The target was the Rap1a immunity protein domain-containing protein from Alteromonas.

Target sequence: MKNALIAALLVVFSSSVTGRGMTNIEYADILKEKSLGMIVFASTLSGITDGYQSAQAYKDANGYSADEWEFFCADDLTTIRTKDLQTQYHEWIVEKGEENGKIMKMPLATTISYFLYEQYPSCSTK

Starting binder sequence: SADDTIEDIIDRMRAVKNLIYKTIRAMLKNKKDKKLQKDLKKILIDLKKMYKELSEELIEFIASQ

The two are predicted to dock like this:
Amino acid sequence: MKNALIAALLVVFSSSVTGRGMTNIEYADILKEKSLGMIVFASTLSGITDGYQSAQAYKDANGYSADEWEFFCADDLTTIRTKDLQTQYHEWIVEKGEENGKIMKMPLATTISYFLYEQYPSCSTK
Amino acid sequence: SADDTIEDIIDRMRAVKNLIYKTIRAMLKNKKDKKLQKDLKKILIDLKKMYKELSEELIEFIASQ
Repeated sequence: MKNALIAALLVVFSSSVTGRGMTNIEYADILKEKSLGMIVFASTLSGITDGYQSAQAYKDANGYSADEWEFFCADDLTTIRTKDLQTQYHEWIVEKGEENGKIMKMPLATTISYFLYEQYPSCSTK
Repeated sequence: SADDTIEDIIDRMRAVKNLIYKTIRAMLKNKKDKKLQKDLKKILIDLKKMYKELSEELIEFIASQ
């Protein structure tokens, strides 16, 4: 009886955790396996760029200015290997974590987006 | 190496995804050009197939390791 109750509580807590994005702390643990870390990084990056490209398509369909909605320069990313972006991100997040450790508790998708905003700013601001 | 292969497949998937979005945006910018729409829809179908095949290749490669 005791073990079944504990297992049920763990399932409930795990289910509520699956409703939020992976943190950088969790990502750091995944990085112990290089292939898995690359897949997680690439998948997260793809989700960010899918959202961004969908927003650009919406602007095209409705005649909005691309410059108003450009958060980072997606064109700058097309020539950079995913492995190189991952390396740049790891250097960036380590530096930011030394400045403010709370960033490591933030969702990976959020902090990758901040990294892109800072290192690959809108094509229009160049 | 196995890491190099995974990285290459991922880079190719990202490139194909970028082309998919460029195709969709071209369709949205040119809604009234029926001939162009037909051509772009064919391209989009091919690109989605390429993406699916790359994702299957990635999975098969990981499973073989």

All complexes described here were modelled, and the binding outcomes drawn from them are predictions rather than measurements.

The first trial changed binder Asp11 to Gln. The aspartate had formed a salt bridge with target Arg81 and hydrogen bonds with the backbone and side chain of Thr82. The replacement was predicted to impair binding severely. No reliable pose emerged, suggesting that a longer, neutral amide could not stand in for the carboxylate.

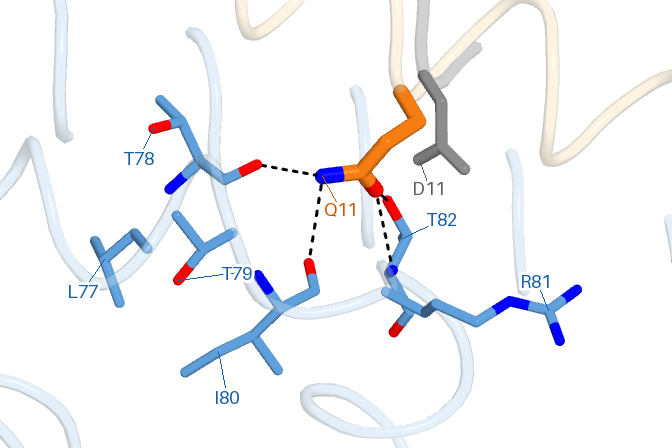
Binder Asp11 to Gln, with the old side chain in gray, the new in orange, and target residues, including Arg81 and Thr82, in blue. The close-ups each come from a single predicted structure, whose polar contacts are dashed; the discussion ignores those that don't recur across predictions.

Binder Ile10, which lay against target Met38, Ala42 and Thr82, was next changed to Arg. This variant ranked far worse than the starting design, still the incumbent. The model could not place it with confidence, probably because a long, charged side chain suited this largely nonpolar patch poorly.

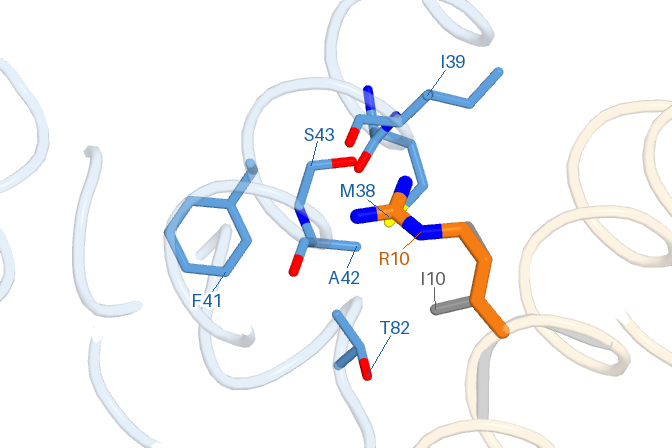
Ile10 to Arg, overlaid on the earlier pose near target Met38, Ala42 and Thr82.

Changing binder Tyr21 to Arg removed a ring that rested on target Asp50 and Gln53 and hydrogen-bonded to Asp50. By the model, the variant was less likely to bind. The arginine still touched Gln53 and formed a salt bridge with target Asp75, but binder Arg25 lost its contacts with target Gln56, Ala57 and Asp60. The new charge pair apparently did not repay these losses.

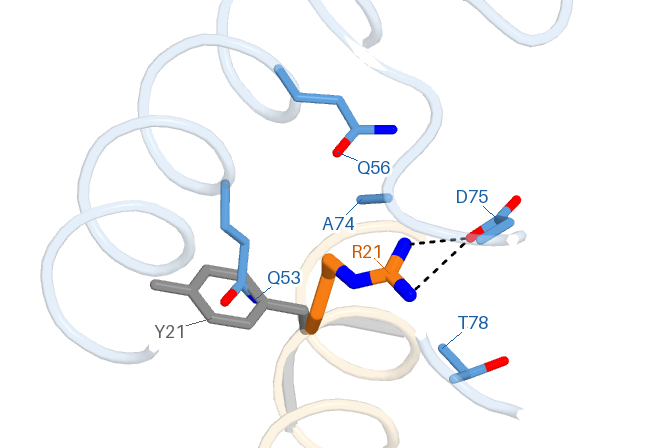
Tyr21 to Arg near target Gln53 and Asp75, with the old binder overlaid on the new pose.

The fourth trial combined binder Lys17 to Arg with Arg25 to Asn. Lys17 had hydrogen-bonded to target Ser46 and paired with Asp50, while Arg25 had stretched along target Gln56 and Ala57 to pair with Asp60. Together the replacements ranked far worse. There was no dependable pose, and the damage could not be assigned to either alone.

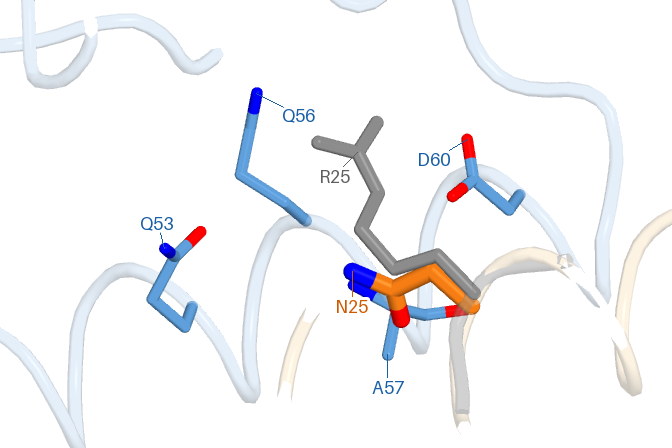
Arg25 to Asn, overlaid on the earlier pose near target Gln56, Ala57 and Asp60.

Binder Arg25 to Leu, made alone, put a hydrocarbon in place of that partner of target Asp60. It was predicted to impair binding, and the pose was uncertain. Leucine can pack but cannot form a salt bridge, so the arginine's charge and reach probably mattered.

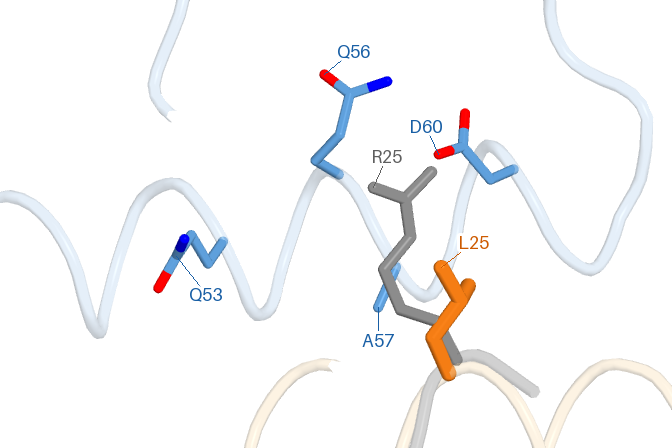
Arg25 to Leu beside target Gln56, Ala57 and Asp60.

Binder Arg25 to Tyr was then paired with Asn18 to Gln, altering the same salt-bridging residue and one that touched target Thr78. The pair ranked worse than the incumbent and gave no trustworthy complex. Loss of the positive charge was again a plausible cause, although the glutamine may have contributed.

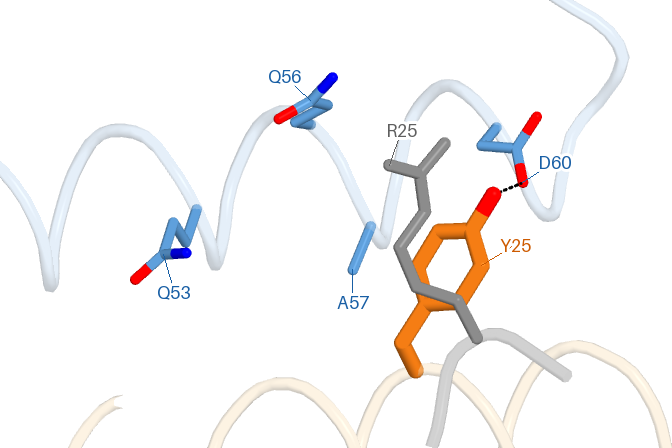
Arg25 to Tyr beside target Gln53, Gln56, Ala57 and Asp60.

The seventh trial changed binder Asn18 to His and Lys29 to Arg, at positions touching target Thr78 and Asp60, respectively. This combination was predicted to improve binding, and both replacements entered the incumbent. His18 lay against target Ala74, Asp75 and Thr78 and hydrogen-bonded to Asp75, while Arg29 added a salt bridge to target Asp60. Binder Lys17 and Arg25 also gained packing against their aspartate partners. Either new polar interaction could have helped, but neither replacement was tried alone.

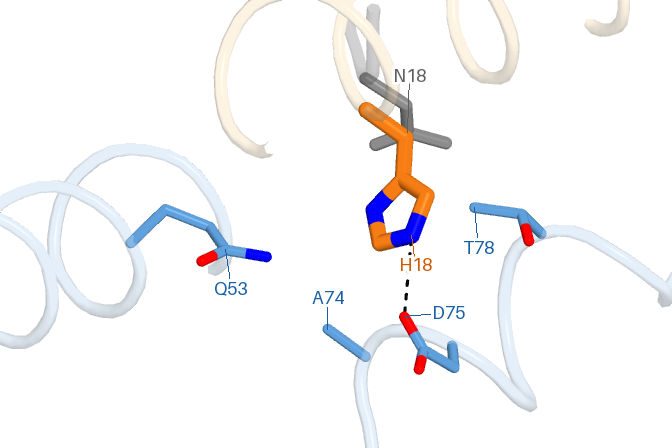
Asn18 to His among target Ala74, Asp75 and Thr78.

Binder Arg14 to Glu reversed the charge of a residue that touched target Leu45 and hydrogen-bonded to Thr82 and the backbone of Leu77 and Ile80. The model found the variant far less likely to bind and settled on no pose. Glutamate cannot donate hydrogen bonds to backbone carbonyls, which probably explained the loss.

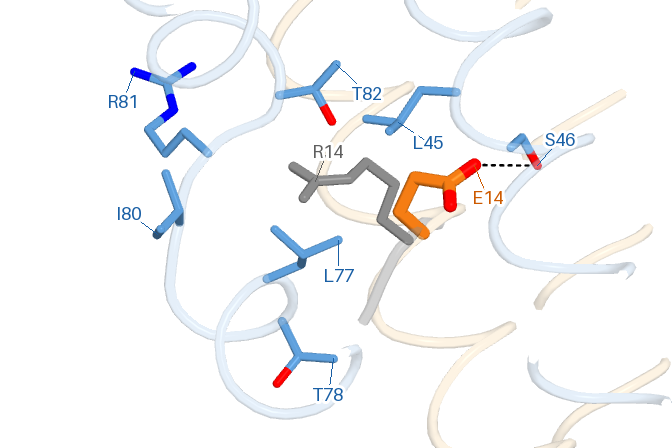
Arg14 to Glu among target Leu45, Leu77, Ile80 and Thr82.

Binder Leu28, in contact with target Ala57, Asp60 and Ala61, was changed to Gln. The result ranked worse. Glutamine kept the latter two contacts but lost Ala57, although binder Lys31 now reached target Ala61. A polar amide was presumably a poorer match for the alanine methyl groups.

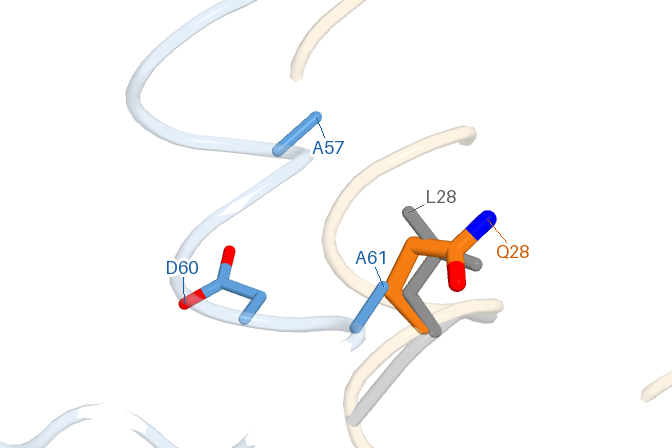
Leu28 to Gln facing target Ala57, Asp60 and Ala61.

The tenth trial changed binder Ile10 to Lys, where the incumbent touched target Ala42 and Thr82. Binding was predicted to be greatly impaired, and no credible pose was found. As with arginine, a flexible, charged chain seemed a poor substitute for a compact hydrophobic one.

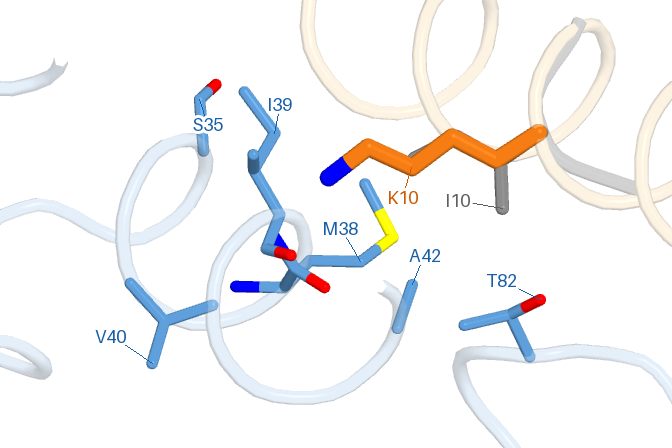
Ile10 to Lys, overlaid on the earlier pose near target Ala42 and Thr82.

Binder Lys17 to Leu was tried together with Ala63 to Leu. The lysine had engaged target Ser46 and Asp50, whereas the alanine, on the second helix, only grazed target Ile6. The variant ranked far worse and could not be positioned reliably. Losing the lysine's polar bonds seemed the likelier cause, though the two effects were not separated.

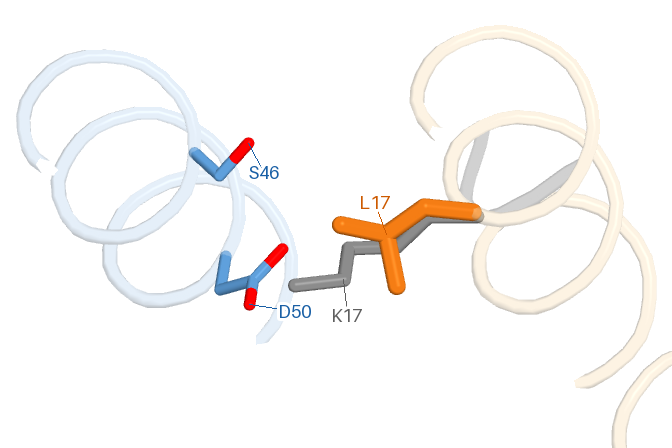
Lys17 to Leu opposite target Ser46 and Asp50.

Binder Glu7 to Ala trimmed a side chain that contacted target Met38, Arg81 and Lys83, with a salt bridge to Arg81 and a hydrogen bond to the Lys83 backbone. By the model, this design was more likely to bind, and it became the incumbent. Ala7 retained only Met38; binder Ile6 came against target Ser35, and binder Asp3 lost its hydrogen bond to that serine. These contacts did not readily explain the gain.

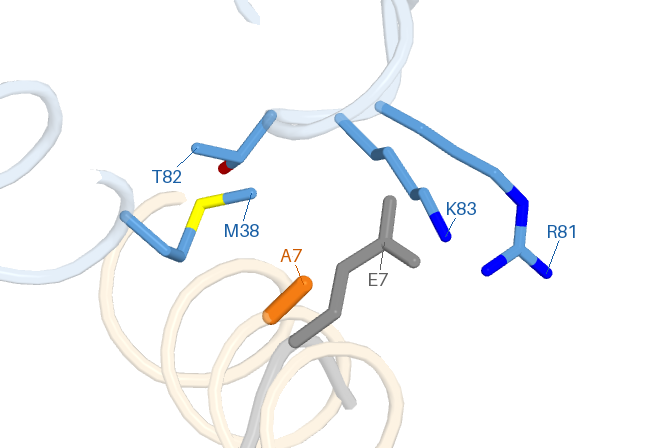
Glu7 to Ala near target Met38, Arg81 and Lys83.

Binder Lys17 to Arg was now made alone, preserving the charge that faced target Ser46 and Asp50. It ranked worse. The salt bridge to Asp50 survived, but the hydrogen bond to Ser46 disappeared, as did that between binder Tyr21 and target Asp50. The bulkier guanidinium group may have disturbed a network that lysine fitted.

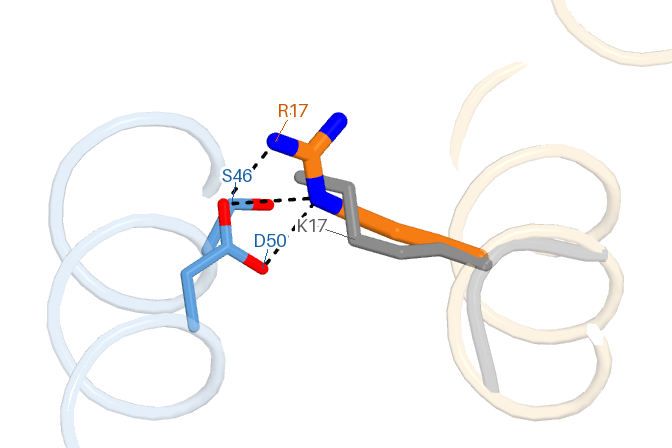
Lys17 to Arg opposite target Ser46 and Asp50.

The fourteenth trial joined binder Arg14 to Gln with Lys22 to Tyr. Arg14 had bonded to target Leu77, Ile80 and Thr82, and Lys22 had paired with target Asp75. The replacements were predicted to impair binding sharply, leaving the pose unresolved. This agreed with a need for arginine at position 14, although removing the lysine's salt bridge may also have counted.

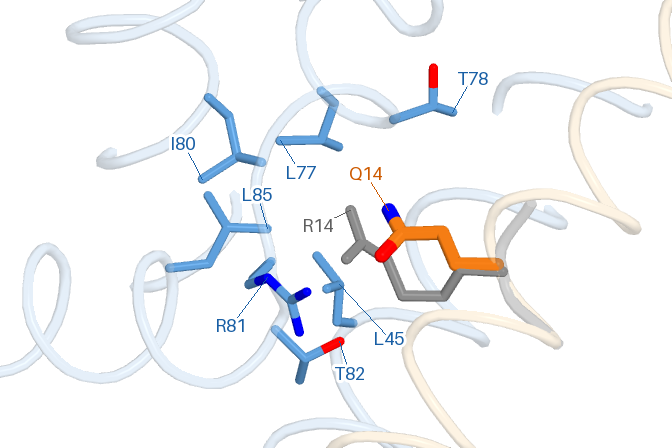
Arg14 to Gln, overlaid on the earlier pose near target Leu77, Ile80 and Thr82.

Binder Leu28 to Phe enlarged the side chain lying on target Ala57 and Ala61. The model judged the variant less likely to bind. The ring kept both contacts and added target Asp60, while far away target Ser35 traded its contact with binder Ile6 for one with Asp3. No clear cause emerged, though leucine's shape may have fitted better.

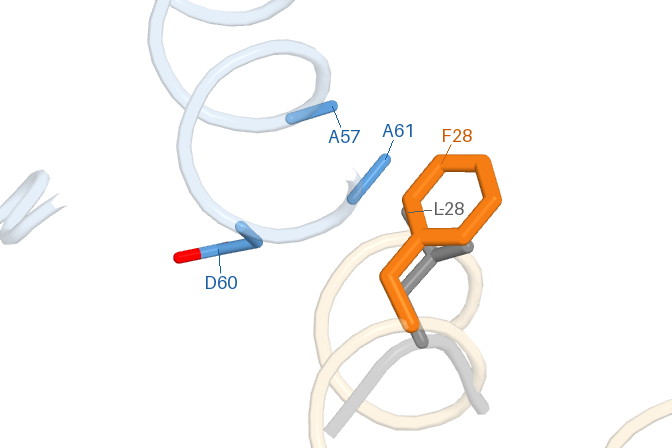
Leu28 to Phe facing target Ala57, Asp60 and Ala61.

Binder Asp3, which touched target Lys34 and formed a salt bridge with Lys83, was changed to Trp. The design ranked far better and took over as the incumbent. Trp3 lay against target Lys34, Met38 and Lys83, and its backbone hydrogen-bonded to Ser35. The broad indole probably gained more by covering the methionine and the lysines' hydrocarbon stems than the salt bridge had supplied.

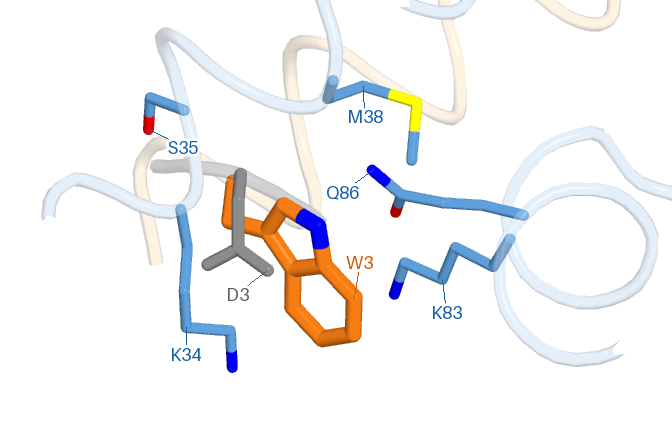
Asp3 to Trp among target Lys34, Ser35, Met38 and Lys83.

Binder Ala15 to Lys altered a position with no consistent target contact. The variant ranked about the same and was not carried forward. The lysine merely brushed target Thr78, apparently too lightly to matter.

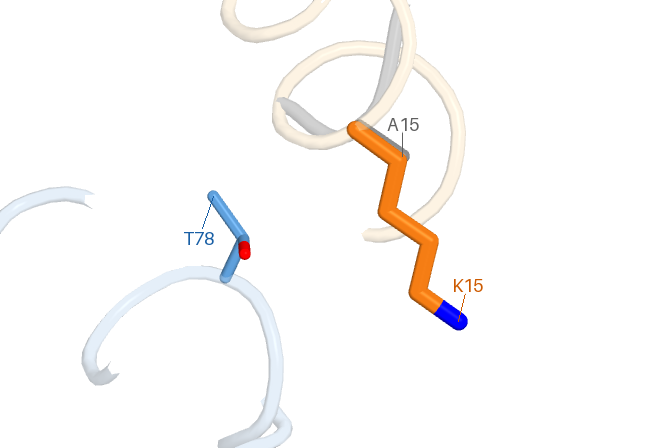
Ala15 to Lys near target Thr78.

Binder Ile10 to Met offered an unbranched hydrophobic residue in place of the one seated on target Ala42 and Thr82. It was far less likely to bind, by the model. Methionine only skimmed target Ile39 and Ala42, and binder Trp3 shifted from target Lys34 and Lys83 toward Ser35 and Ile39, losing its backbone hydrogen bond. Position 10 thus appeared to need isoleucine's shape as well as its hydrophobicity.

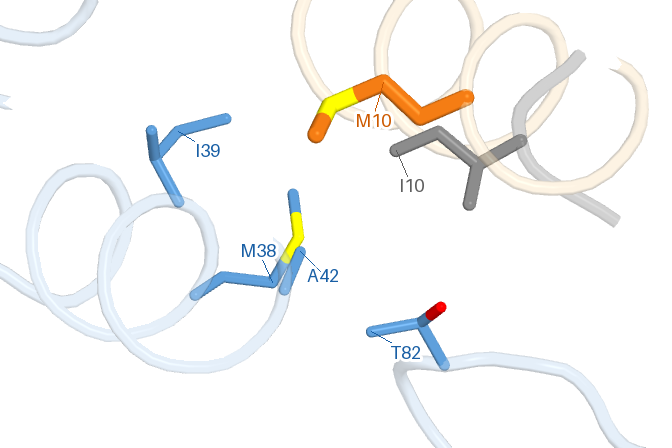
Ile10 to Met near target Ile39, Ala42 and Thr82.

The best design overall came from the sixteenth trial and carried Asp3 to Trp, Glu7 to Ala, Asn18 to His and Lys29 to Arg. It ranked far better than the starting binder, with a confidently modelled interface.

Final binder sequence: SAWDTIADIIDRMRAVKHLIYKTIRAMLRNKKDKKLQKDLKKILIDLKKMYKELSEELIEFIASQ

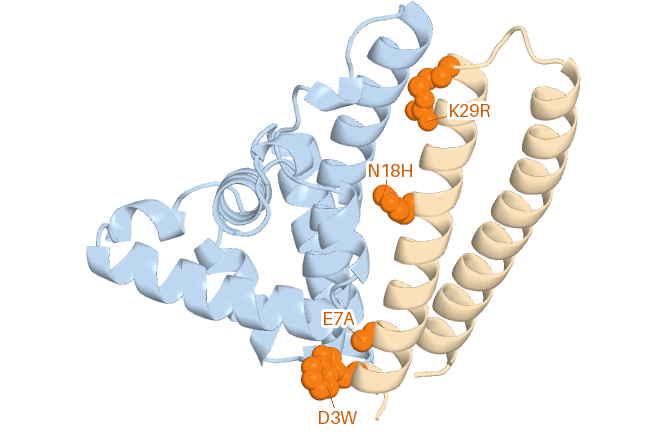
The final complex, with the target in pale blue, the binder in pale orange and the side chains that differ from the start as orange spheres.

The predictions favored a binder whose first helix carried the interface. Near its beginning, they preferred a large aromatic residue at position 3 against target Met38 and the nearby lysines, a small residue at 7, and isoleucine at 10. In the middle, they favored keeping Asp11 for target Arg81 and Thr82, Arg14 for the target backbone at Leu77 and Ile80, and Lys17 and Tyr21 around target Asp50. Further along, they favored Arg25 facing target Asp60 and Leu28 over target Ala57 and Ala61, with His18 and Arg29 supported only as a pair. The changes to avoid, by the model, were long or charged side chains at 10, loss of the existing charge at 11, 14 or 25, and even conservative exchanges at 10, 17 and 28, where shape appeared to matter alongside chemistry.